Student: What are the two sequences?

Tutor: The target is an alkyl sulfatase C-terminal domain-containing protein from Actinomycetes, possibly just one domain of it: MPADLLFDFAAVHINGKAAEGVDLRINLNFVAPGSQSGEPWHMWVRHGVLNARPGQADDAQLTVTGPKAALVALLLDPGHAAETIAKHSLPTDGDVSVLEILAGVTDTFDPQFNIVIP

The starting design is a 74-residue minibinder: NSEEEKERMLKELEKMRKELRKAREELDELYDSGNYDPEKYERLSKEYYRLKKEYRIALDEFFRKFFAEELRNQ

The predicted pose of the binder on its target:
Amino acid sequence: MPADLLFDFAAVHINGKAAEGVDLRINLNFVAPGSQSGEPWHMWVRHGVLNARPGQADDAQLTVTGPKAALVALLLDPGHAAETIAKHSLPTDGDVSVLEILAGVTDTFDPQFNIVIP
Amino acid sequence: NSEEEKERMLKELEKMRKELRKAREELDELYDSGNYDPEKYERLSKEYYRLKKEYRIALDEFFRKFFAEELRNQ
């Protein structure tokens, strides 16, 4: 899954009304297992709209690094973000509680199965 | 075959994505510019939310069909 498709999915599931007062910024570094280099992205939610761009933001409240499958699960199911981080031992830097805020303003995607990354 | 269906859906999604991204960026730029035009803001906002709704429906359908395959390919 391309990273920009992932962020588009996250963007269209933001509840614009619920997110009106939210202002959050998160770095996501997609890395292959055993690699030192990654694909850096940052996302932000403001004015009810999620945007994302390549690169890292210096003012991000949280940076999460890990394999694409784990970061996909994190963004598609932010209500279980703490479980995903623990299950995959994802390196984090900053305020993990912003993922709870993100979960609170994300409409539920129901694929008629659990979104669980093995 | 399902690979051909998946490719066709991805091409349609790509077209919708480009339109939504353009509308999203124009709206964000207008908000940040301080160069407010209320008629332009109303028009861009309506277009953004119309495209967002249409793209969400199409993207949800794609994920319902191919989501497990996308996870396995990670």

Student: Where do they meet?

Tutor: The binder's first helix pairs charges with target D4, D8 and R46. Its second helix lies along target M1, L5, F9, V12 and H13, and reaches D107 and F109. All structures and binding effects here are computed predictions, not experimental findings.

Student: After R64M in the binder, does predicted binding go down?

Tutor: No, it goes up. R64, in the second helix, only grazes target P111, whereas methionine packs against target F109, plausibly a better partner for a nonpolar chain. Binder E70 also gains target M1 and V72, and binder L71 gains target F9, though binder R17 stops packing on target D8. This becomes the baseline, the design to beat.

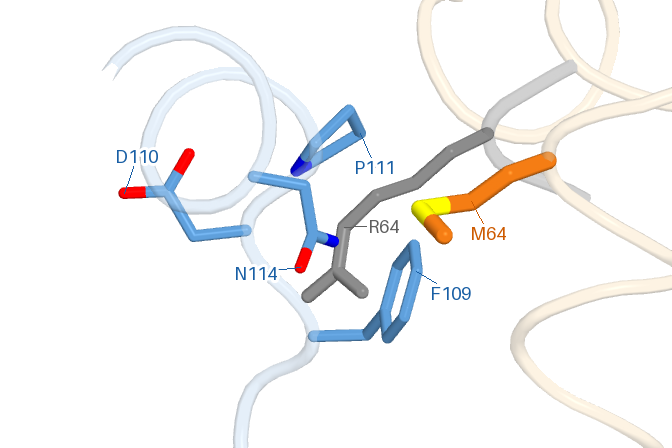
R64M near target F109 and P111, with the old side chain gray, the new one orange and target residues blue. The close-ups each come from a single predicted structure, whose polar contacts are dashed; the description keeps to bonds found in a majority of the models.

Student: Is E70Y likely to hurt the interaction?

Tutor: Yes, it likely hurts badly. Late in the second helix, E70 rests against target M1 and V72, while tyrosine finds no lasting contact. Binder M64 and L71 lose their packing too, so the ring may unsettle this whole end.

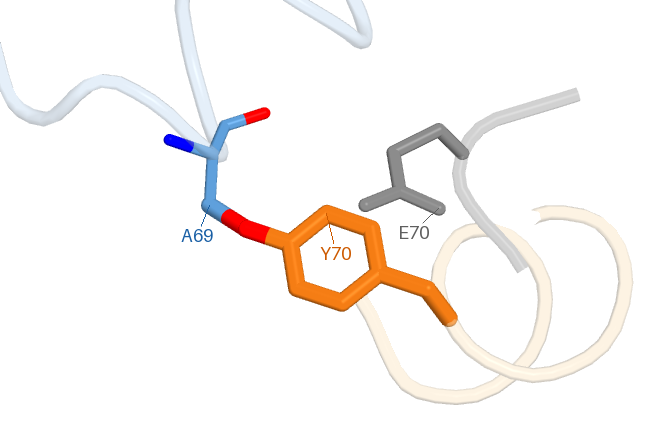
E70Y near target A69, with the old binder overlaid on the new pose.

Student: Does F67Y cost any binding?

Tutor: No, it gains predicted binding and joins R64M in the baseline. Both rings pack against target M1 from the second helix, so the contacts don't explain the gain.

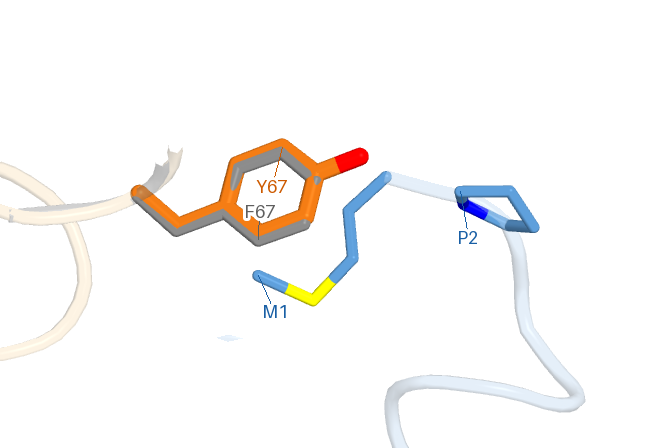
F67Y beside target M1 and P2.

Student: Does Y55F weaken or strengthen binding?

Tutor: Neither; the prediction is steady, and the baseline keeps tyrosine. Removing the hydroxyl removes a hydrogen bond to target D8, but the ring still lies against target D8 and V12. That suggests the packing matters more than the bond.

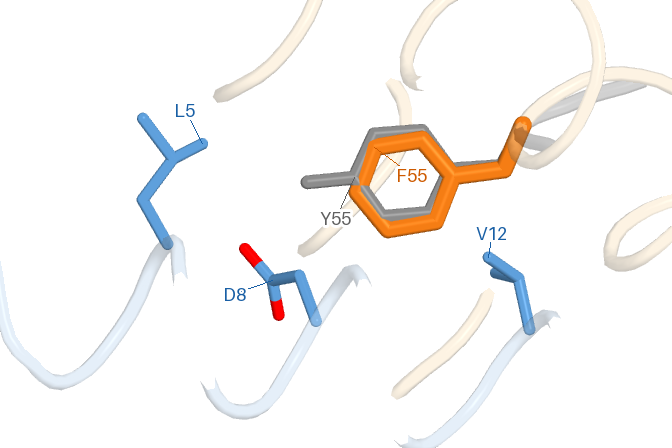
Y55F with target L5, D8 and V12.

Student: Choose one label for F63K: beneficial, detrimental or neutral.

Tutor: Strongly detrimental in the prediction. F63 sits on a nonpolar patch formed by target M1, L5 and F9. With lysine the binder shifts, and the new side chain instead forms a salt bridge with target D110 and touches V116. A charge probably cannot replace the ring on that patch.

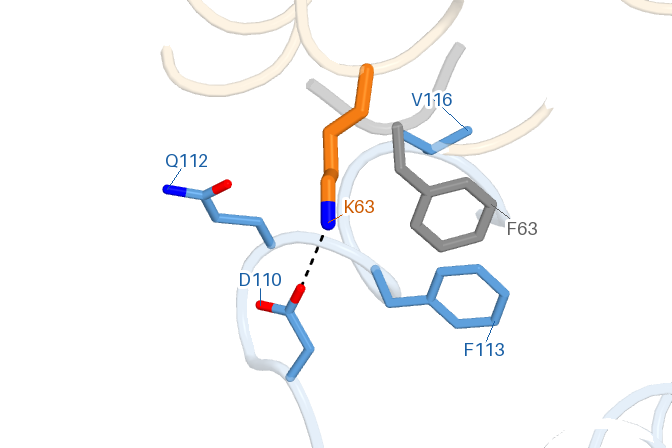
F63K near target D110 and V116, with the old binder overlaid on the new pose.

Student: After L59V, does modelled binding drop?

Tutor: Yes, sharply. L59, in the middle of the second helix, spans target D8, F9 and V12, while the shorter valine reaches only F9. Binder Y55 also loses its hydrogen bond, and binder D60 and M64 come off target F109. Valine seems too small here.

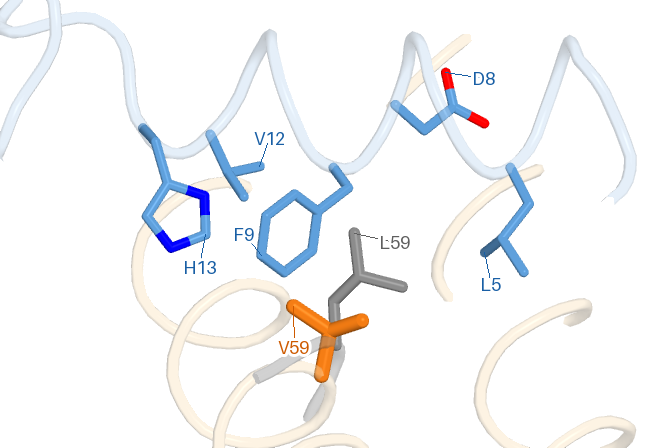
L59V with target D8, F9 and V12.

Student: Is L59D likely to harm the interaction?

Tutor: Yes, severe harm is predicted. No reliable bound arrangement emerges, so there are no new contacts to read. Aspartate would put a negative charge against nonpolar target F9 and V12 and beside acidic D8, a likely mismatch.

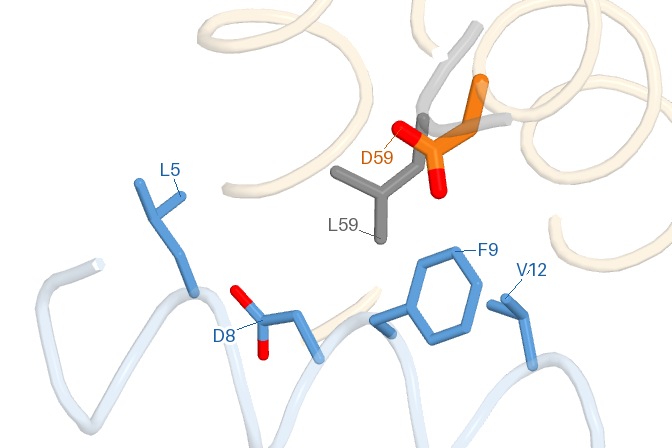
L59D with target L5, D8, F9 and V12.

Student: Does R21K cost anything?

Tutor: No, predicted binding holds, and arginine stays. In this baseline, neither side chain keeps a steady target contact from its place in the first helix, and the charge is unchanged.

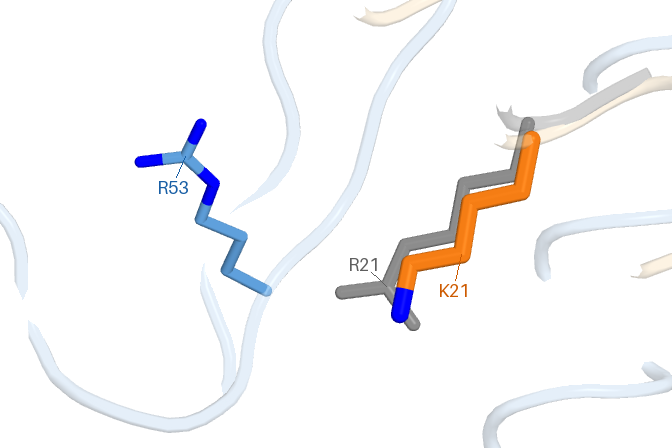
R21K near target R53.

Student: Does Y49F weaken or strengthen it?

Tutor: Neither; modelled binding is about the same, so it isn't adopted. Either ring packs against target G16, in a loop, so the hydroxyl appears dispensable. A salt bridge appears between binder D28 and target R46 without a clear benefit.

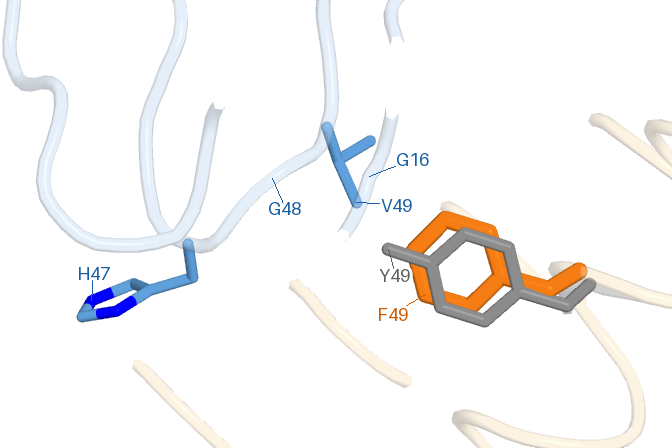
Y49F beside target G16, H47 and G48.

Student: Which label fits R56V: beneficial, detrimental or neutral?

Tutor: Detrimental, by a large predicted margin. From the second helix, arginine lays its long chain over target V12 and H13 and pairs its charge with target D107. Valine keeps only V12, so the loss probably reflects missing reach and charge.

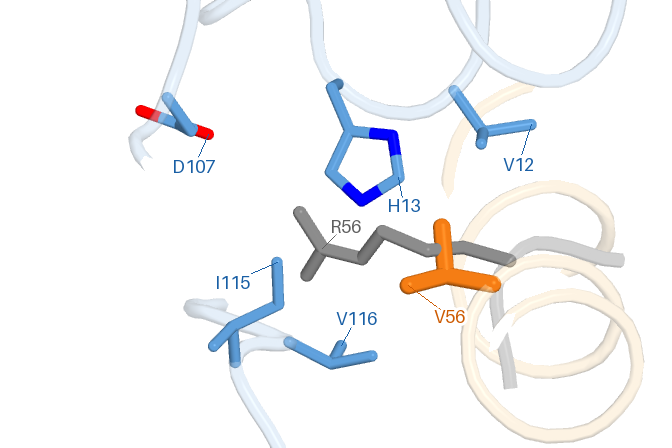
R56V with target V12, H13 and D107.

Student: With F63M, does predicted binding go down?

Tutor: Yes, it goes down. Methionine still touches target M1, L5 and F9, though binder E70 loses target V72. A flexible chain may cover the patch less well than a flat ring, but staying nonpolar costs less than lysine does.

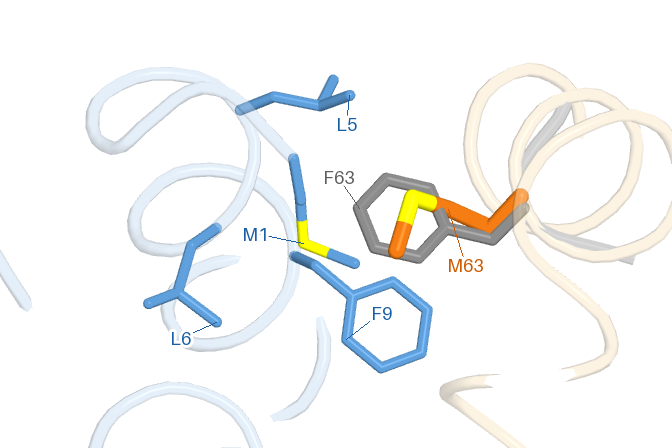
F63M against target M1, L5 and F9.

Student: Is L59W likely to hurt?

Tutor: Yes, the predicted loss is large. Tryptophan keeps target F9 and reaches F109, but gives up leucine's contacts with D8 and V12. The binder shifts, pulling its Y55 off target D8. The ring is probably too bulky for the space.

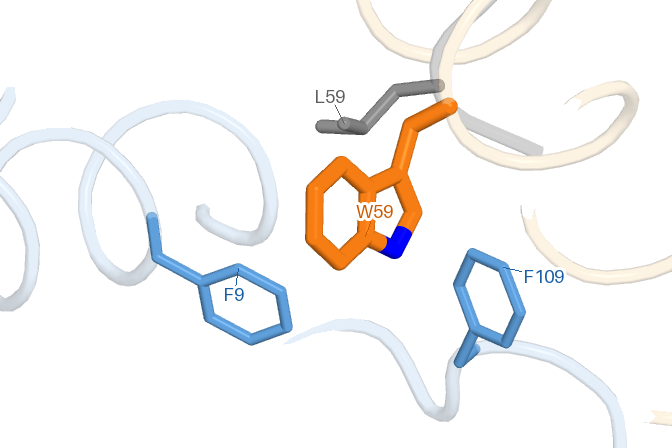
L59W by target F9 and F109, with the old binder overlaid on the new pose.

Student: Does L10F cost us binding?

Tutor: Yes, some predicted binding is lost. L10, early in the first helix, just brushes target L5, and phenylalanine makes no stable target contact. So small a difference in contacts leaves the drop unexplained.

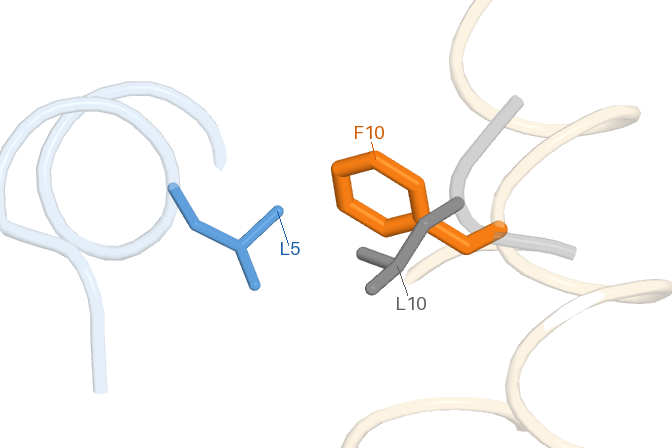
L10F near target L5.

Student: Does L71Y weaken or strengthen binding?

Tutor: It greatly weakens it in the prediction. Near the binder's C-terminus, leucine packs against target F9 and F109. Tyrosine moves to target M1 and V72, and binder E70 loses those same partners. The larger ring apparently abandons one patch and displaces its neighbour from another.

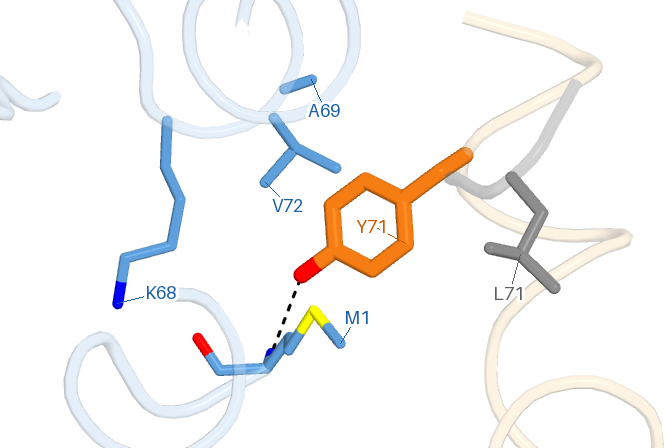
L71Y near target M1 and V72, with the old binder overlaid on the new pose.

Student: And one label for D28N?

Tutor: Neutral, as predicted, so aspartate remains. D28, in the first helix, hydrogen-bonds to target N51, which the uncharged asparagine hardly reaches. That bond seems to contribute little.

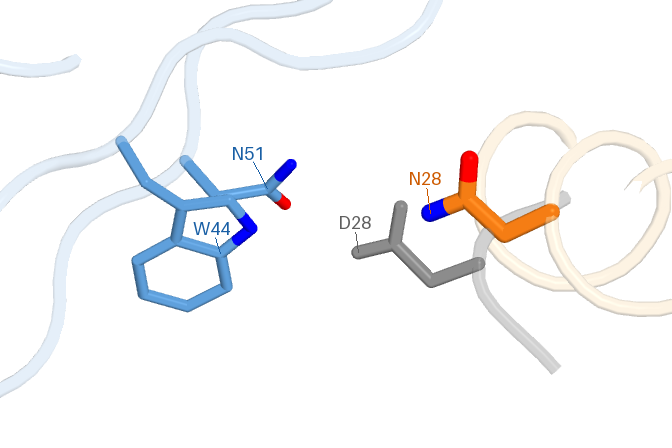
D28N near target W44 and N51.

Student: After R24S, does computed binding fall?

Tutor: No, it rises, and the change joins the baseline. From the first helix, arginine lies against target V49 and hydrogen-bonds to the backbone of L50. Serine bonds to target N51 instead, and binder D28 gains a salt bridge to target R46. A small polar group may sit more easily against this strand. The bridge alone is an unlikely explanation, since it also appears in variants that don't improve.

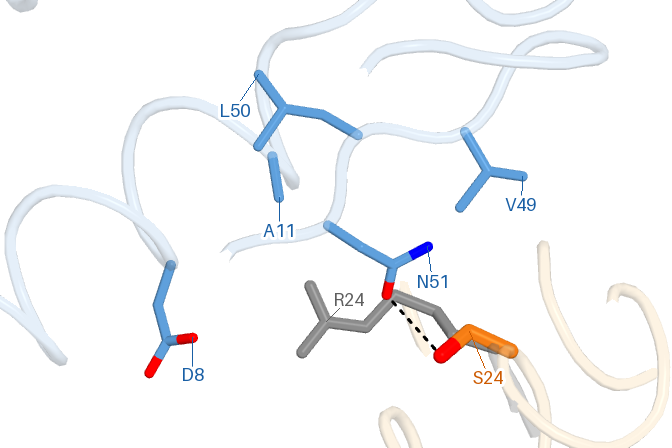
R24S with target V49, L50 and N51.

Student: On this baseline, is L59V likely to hurt?

Tutor: Yes, it likely does, though by less than before. Valine now touches target F9 and V12 but still lacks leucine's contact with D8, again suggesting too little reach.

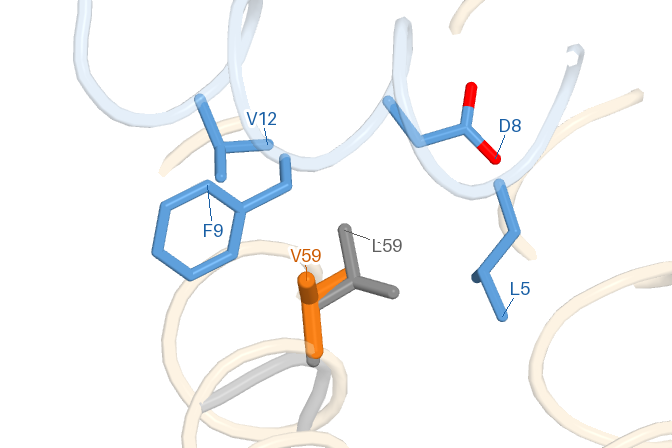
L59V with target L5, D8, F9 and V12.

Student: Which design is best overall?

Tutor: The one carrying R24S/R64M/F67Y. It is predicted to bind far better than the start, with a confidently modelled interface: NSEEEKERMLKELEKMRKELRKASEELDELYDSGNYDPEKYERLSKEYYRLKKEYRIALDEFFMKFYAEELRNQ

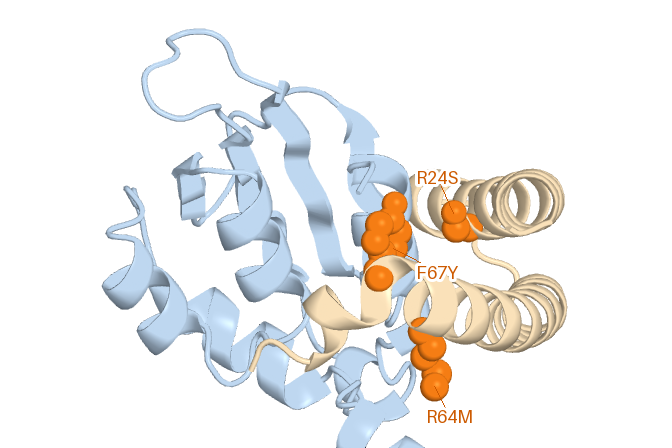
The final complex, with the target pale blue, the binder pale orange and the side chains that differ from the start as orange spheres.

Student: So what does this target want from a binder?

Tutor: The predictions favor closely fitted nonpolar packing from the second helix: leucine at 59 over target D8, F9 and V12, phenylalanine at 63 on target M1, L5 and F9, and leucine at 71 against target F9. They also favor arginine at 56, reaching target D107, and glutamate at 70, by target M1 and V72.

Around that core, they prefer serine at 24, tyrosine at 67 and methionine at 64, although the methionine keeps no steady target contact in the final model. Binder positions 49 and 55 accept either tyrosine or phenylalanine, and 21 and 28 tolerate the conservative changes tried.

They argue against charge at 59 or 63, a smaller or bulkier residue at 59, methionine at 63, valine at 56, and the rings tried at 10, 70 and 71.